Side-chain replacements in a minibinder against a Micrococcales cupin protein

The starting design is a helical minibinder of 75 residues with no well-defined position on its target, an (S)-ureidoglycine aminohydrolase cupin domain-containing protein from Micrococcales.

Target sequence: MNQQHHVAALRPLERDLGERSPKPTAVTDGMLEASDSLWGRAGLDVGYWECTPGRFTATRDGYTEICQILSGRVSIEVEGEAPVTLEAGDTLVMPSGWRGVWTVHETVRKLYVIVDDAPAP

Starting binder: NPASDPEVQKAVKIYTRWAREAREEYGEKDPEQYRREYDVIIADARKRMVRYYPDGPEAEARFAEVLRQVEEALQ

A model of the two together, with the target as the first chain:
């Protein structure tokens, strides 16, 4: 079974994520994003994402995202909570049902892991 | 345009890779297991499109395009 193979991605900041395209939920003109999947299976997606400066809204409906900032600087705003600013090395978990606003101060790159909610019994 | 939608293009890349890996592992020696793996891939592709396009007709259009492009890439 080939499922015992590992996947390694060295020097993630040098990885080409492909052509950037407009961020659909941007509230600021000119934001561009790109992403590339490293590995996945049903209900799991592991990869990299990047986005240029600006503000955008985000939701996580039906899945949880665990991510680590690899470069850049972002602030996260969630209603009723104190804002937090994240830089390289910092981890963010956006559980299923999460919603918030990202402000990208410097072009950000992150590792992400997306985990789908368990199916209903 | 579904064919040029970045989310469709990402999904096609992901699922073509999964399908090729499944074909390499099972294709000739266990065609029934390959078919089961392919069915899982198709179900996941539909779930992914619904995640990004909660409007049902848009999700179905994107899913159909993902499936078409994956099958084309596997020929």
């Amino acid at each position: 079974m080939n499922q015992q193979h590992h996947v390694a991605a060295l020097r993630p900041l040098e990885r080409d994520l492909g052509e950037r395209s407009p961020k659909p939920t941007a509230v600021t003109d000119g934001m561009l994003e790109a992403s590339d999947s490293l590995w996945g299976r049903a209900g799991l997606d592991v990869g990299y994402w990047e986005c240029t400066p600006g503000r955008f809204t985000a939701t996580r409906d039906g899945y949880t995202e665990i991510c680590q900032i690899l470069s850049g600087r972002v602030s996260i705003e969630v209603e009723g909570e104190a804002p937090v600013t994240l830089e390289a090395g910092d981890t963010l978990v956006m559980p299923s049902g999460w919603r918030g606003v990202w402000t990208v101060h410097e072009t950000v790159r992150k590792l992400y892991v997306i985990v789908d909610d368990a199916p209903a019994p | 345009n579904p064919a040029s939608d970045p989310e469709v293009q990402k999904a096609v890349k992901i699922y073509t890779r999964w399908a090729r890996e499944a074909r390499e592992e099972y294709g000739e020696k266990d065609p029934e297991q390959y078919r089961r793996e392919y069915d899982v891939i198709i179900a996941d592709a539909r779930k992914r499109m619904v995640r990004y396009y909660p409007d049902g007709p848009e999700a179905e259009a994107r899913f159909a395009e993902v499936l078409r492009q994956v099958e084309e890439a596997l020929q």

All structures here are predicted by computer, and every effect is scored from the modelled interface rather than measured.

The first variant, Y26F+E37D, scores below the start. It removes a hydroxyl in the binder's helix 1 and shortens an acidic side chain in helix 2. Neither design has a reliable placement, so contacts cannot explain the drop, and the two replacements cannot be judged separately.

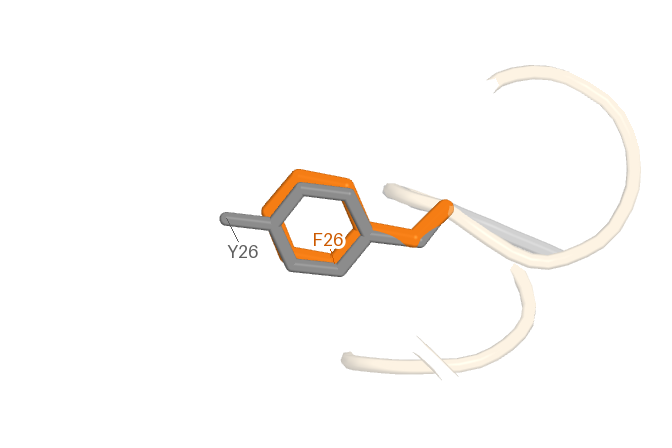
Y26F, with the old binder laid onto the new pose, the old side chain gray and the new one orange; target residues, blue in close-ups, are too distant to appear. Only one of the repeated predictions is pictured each time, with dashes for its possible hydrogen bonds; the text follows the consensus of the predictions, so the two can differ.

P54E also has a negative predicted effect. A rigid proline in a binder loop becomes a flexible, charged glutamate, and the binder's position on the target stays uncertain.

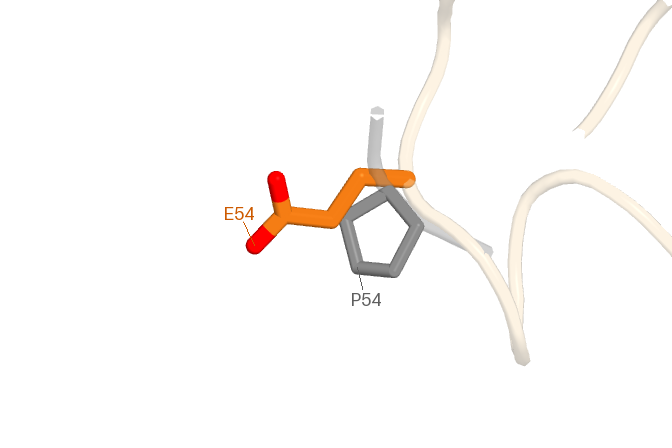
P54E, with the old binder laid onto the new pose and no target residue near enough to draw.

R17Y scores below the start. Trading a positive charge in helix 1 for an aromatic ring does not settle the binder, leaving no dependable contacts to compare.

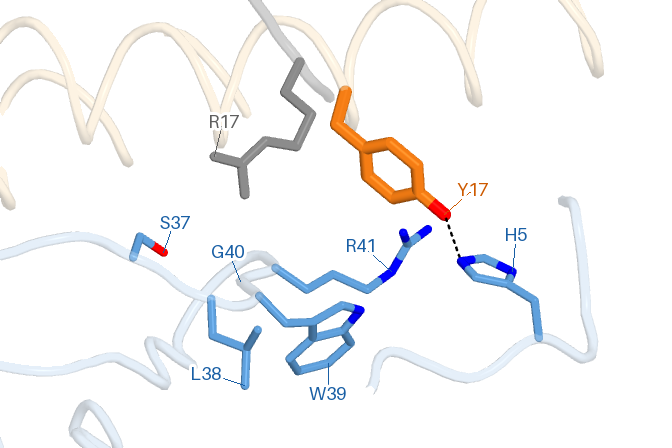
R17Y, with target residues His5, Ser37, Leu38, Trp39, Gly40 and Arg41.

For Y15F, the predicted effect is negative. This helix 1 position keeps its ring and loses its hydroxyl, but the complex remains too uncertain to show why that matters.

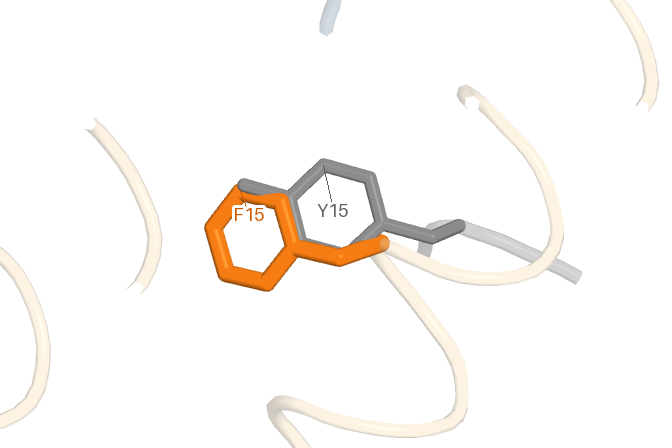
Y15F, with no target residue within drawing distance.

E7F scores far above the start and becomes the best design so far. With phenylalanine replacing glutamate in helix 1, the binder takes up a defined position, meeting the target through helices 1 and 2 and the loop that follows. Yet Phe7 makes no consistent contact with the target, so its own contacts do not explain the gain. Removing a negative charge may ease the approach to a surface with several acidic residues, or the ring may steady the binder itself. E7F is carried forward.

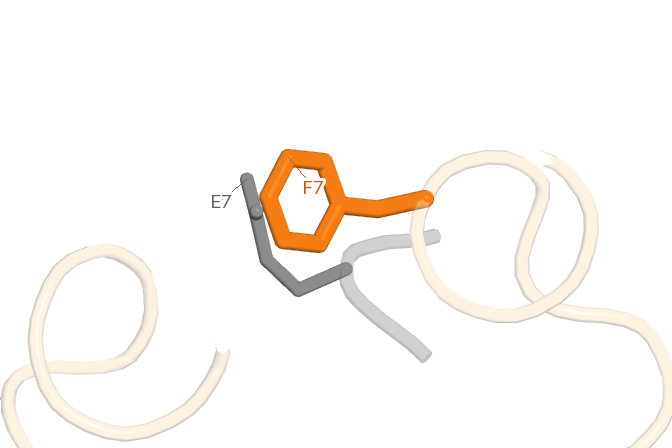
E7F, with no target residue close enough to be shown.

Y53L, made on this new background, has a strongly negative predicted effect. The binder's loop residue Tyr53 only grazes target Pro24, but with leucine there the binder loses its defined position. So light a contact hardly accounts for the loss; the aromatic ring may also support the shape of the loop.

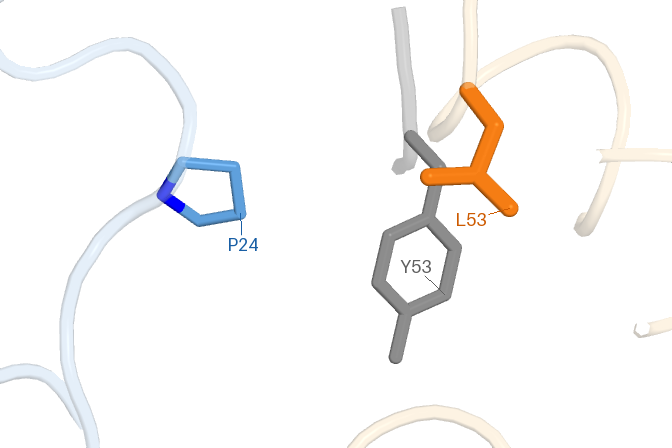
Y53L, beside target Pro24.

D44A falls far below the best design so far. Asp44, in binder helix 2, rests against target Ala42 and hydrogen-bonds to the backbone of target Gly43, although it also lies near the like charge of target Asp116. Alanine removes both the possible repulsion and the hydrogen-bonding group, and the placement becomes unreliable. The hold on this target loop seems to be worth more than the nearby charge costs.

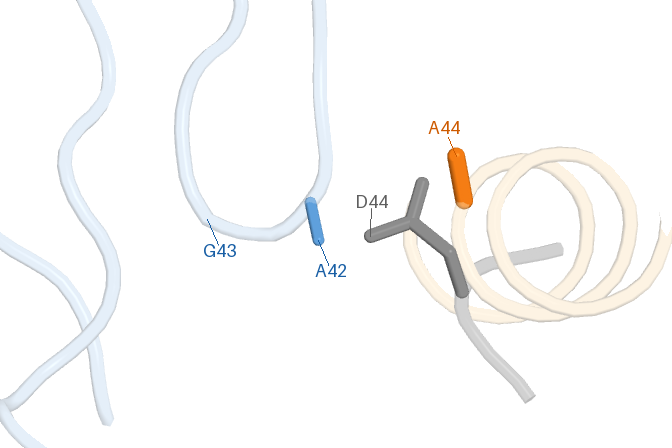
D44A, with target Ala42 and Gly43.

With R51W, the predicted effect is large and negative. Arg51 in binder helix 2 lies against target Tyr63 and forms a salt bridge with target Asp116. Tryptophan offers a broad surface for packing but no charge to pair with the aspartate, which may be why this variant finds no settled position.

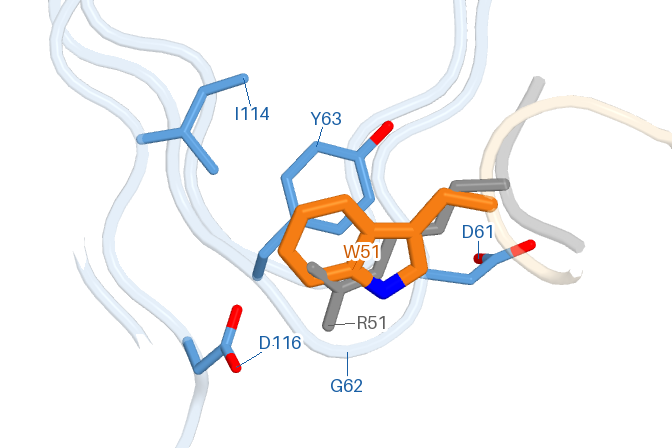
R51W, with target Asp61, Gly62, Tyr63, Ile114 and Asp116.

K10H scores far below the best design so far. From binder helix 1, Lys10 hydrogen-bonds to the backbone of target Leu17 and Ser35 and also lies against Ser35. Histidine is shorter, stiffer and mostly neutral, so it probably cannot reach the same backbone groups. The model no longer places the binder with confidence.

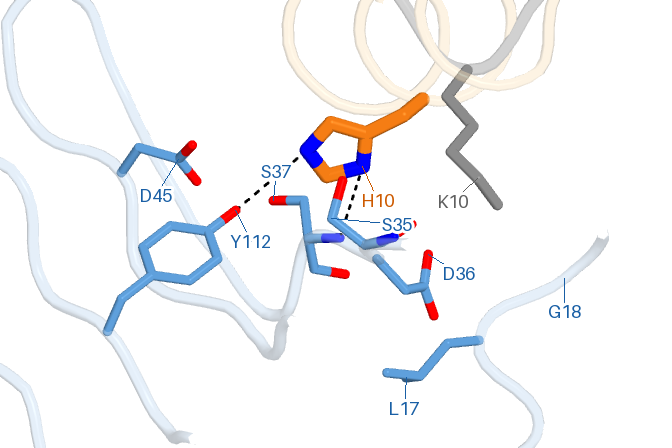
K10H, with target residues including Leu17, Ser35, Asp36, Asp45 and Tyr112.

The predicted effect of P6I is negative. Pro6 in binder helix 1 sits against target Glu19 and Ser21, whereas isoleucine meets target Glu33 and the binder shifts. Binder Lys10 gains a salt bridge to target Asp45 and a hydrogen bond to target Tyr112, and binder Lys13 pairs with target Asp36. In exchange, the binder loses the bond from Lys10 to the target's Leu17 backbone, the packing of Trp18 against target Gly40, and the salt bridge from Lys47 to target Asp116. The new polar contacts apparently do not repay the loss of the earlier fit.

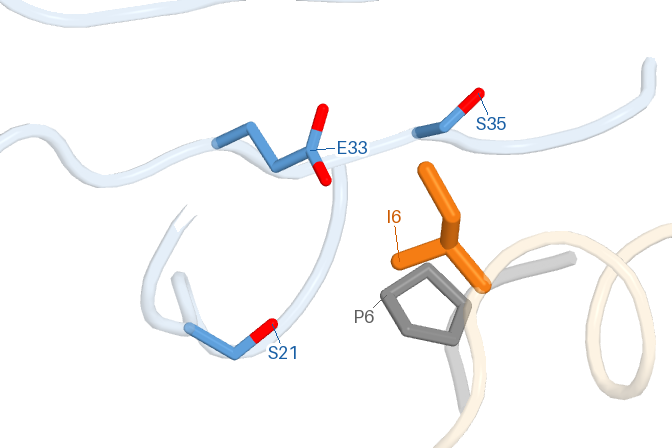
P6I, with the old binder laid onto the new pose, near target Ser21, Glu33 and Ser35.

R51E lands far below the best design so far. A negative charge now sits where binder Arg51 paired with target Asp116, probably turning attraction into repulsion, and the binding position is no longer clear. Together with R51W, this suggests that the site needs a positive charge on a long side chain.

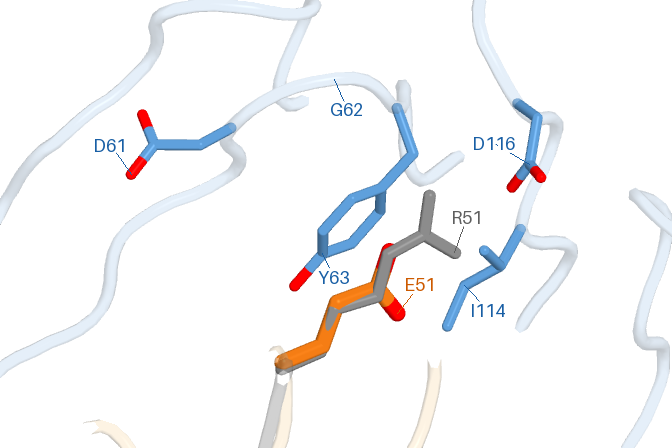
R51E, with the variant laid onto the earlier design's pose, near target residues including Tyr63 and Asp116.

K10R scores below the best design so far. Arginine keeps the binder's packing and backbone hydrogen bond at target Ser35, but bonds to the backbone of target Glu19 instead of Leu17. A long, positive side chain is tolerated better than histidine here, though lysine's compact tip seems to suit these backbone groups best.

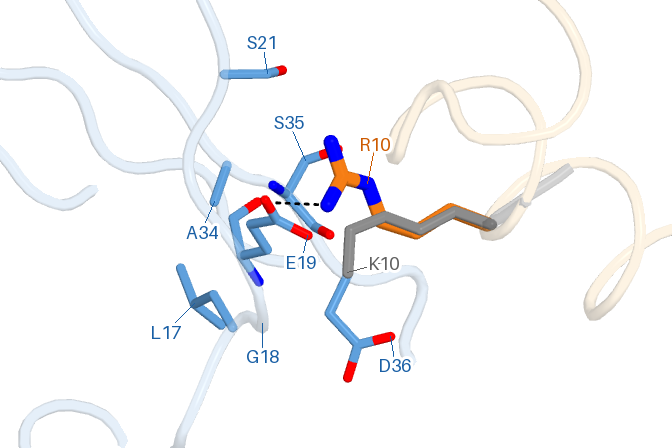
K10R, with target residues including Leu17, Glu19, Ser35 and Asp36.

W18R+Y52K has a positive predicted effect and becomes the best design so far. In binder helix 1, Trp18 covered target Gly40, Arg41 and Ala42, while arginine touches only Gly40. In helix 2, Tyr52 lay against target Pro24 and Glu33 and hydrogen-bonded to the latter; lysine stays against Pro24 and forms a salt bridge with Glu33. Elsewhere, binder Lys10 gains a salt bridge with target Asp36 and binder Tyr53 settles onto Pro24, while binder Asp44 loses its contacts with target Ala42 and Gly43. This variant alone cannot show which replacement helps. Both are carried forward with E7F.

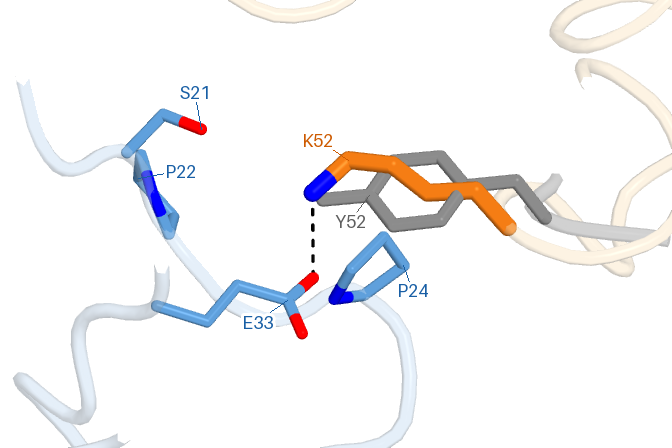
Y52K, with target Ser21, Pro22, Pro24 and Glu33.

I14E scores far below that design. Ile14 in binder helix 1 rests on Ser37 in a target strand, and with glutamate the binder has no dependable placement. A likely reason is the cost of putting a charge, which prefers water, where a nonpolar side chain was packed.

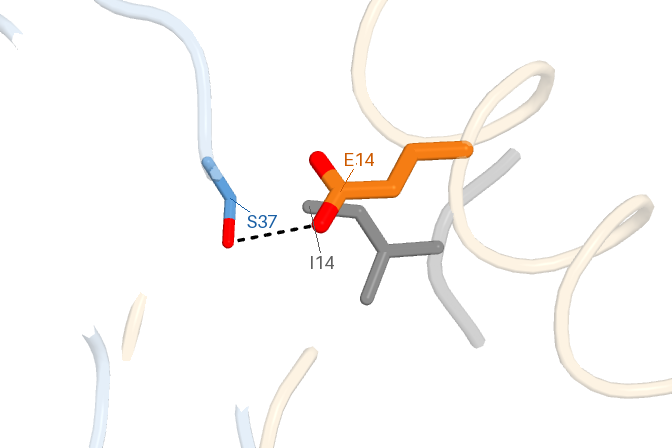
I14E, beside target Ser37.

For F7I, the predicted effect is strongly negative. Binder Phe7 only brushes target Ser35 in the best design so far, yet isoleucine leaves the complex poorly defined. Since isoleucine is also uncharged and nonpolar, losing glutamate's charge is probably not the whole story of E7F. The ring's size or shape appears to matter, though the contacts do not show how.

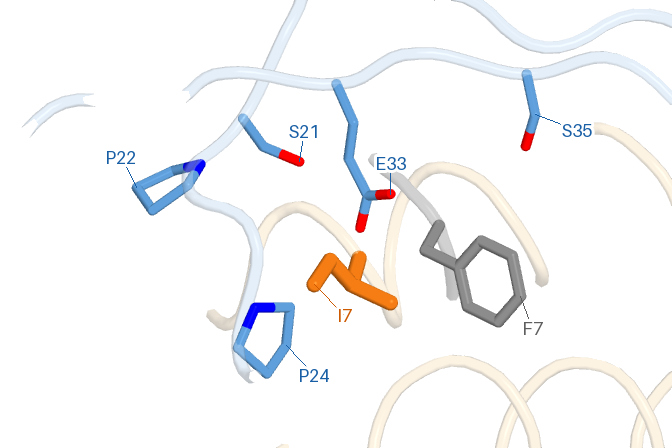
F7I, with target Ser21, Pro22, Pro24, Glu33 and Ser35.

R18W scores above the best design so far and is kept. Where arginine touched only target Gly40, the restored tryptophan spreads across Gly40, Arg41 and Ala42. Binder Asp44 also regains its packing against Ala42 and its hydrogen bond to the Gly43 backbone, suggesting that the flat ring helps seat the binder on this target loop. The result differs from the E7F design only by Y52K, so the earlier gain from the pair can now be credited to Lys52.

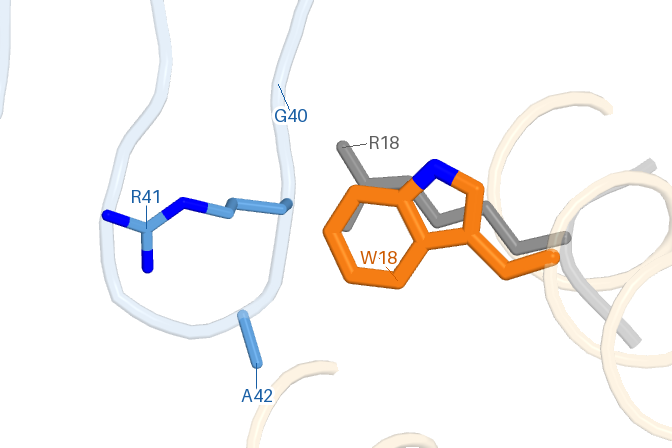
R18W, with target Gly40, Arg41 and Ala42.

The best design overall is E7F+Y52K, which scores far above the start and has a confidently predicted interface.

Final binder: NPASDPFVQKAVKIYTRWAREAREEYGEKDPEQYRREYDVIIADARKRMVRKYPDGPEAEARFAEVLRQVEEALQ

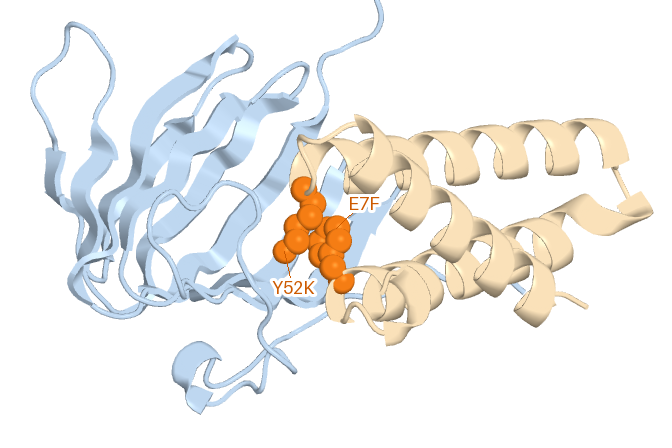
The whole final complex, with the target pale blue, the binder pale orange and the side chains changed by E7F+Y52K as orange spheres.

Against this target, the predictions favor long, positive binder side chains facing acidic target residues: Lys10 with Asp36, Arg48 with Asp45, Lys52 with Glu33, and Lys47 and Arg51 with Asp116. Lysine is preferred to arginine or histidine at position 10, and to tyrosine at 52. The roles of Lys47 and Arg48 rest on modelled contacts alone, since neither is varied.

Around those charges, the predictions favor close packing. The target's loop from Gly40 to Gly43 suits a broad aromatic ring at binder position 18 and a hydrogen-bonding aspartate at 44. The binder also does best with Pro6 against target Glu19 and Ser21, nonpolar Ile14, and Tyr53 against target Pro24, next to where binder Pro54 meets target Thr25. The replacements to avoid are those that put an acid at binder position 14 or 51, remove the positive charge at 10 or 51, strip the hydrogen bond from 44, or exchange the rings of Phe7 and Tyr53 for aliphatic side chains, however light their direct contacts look.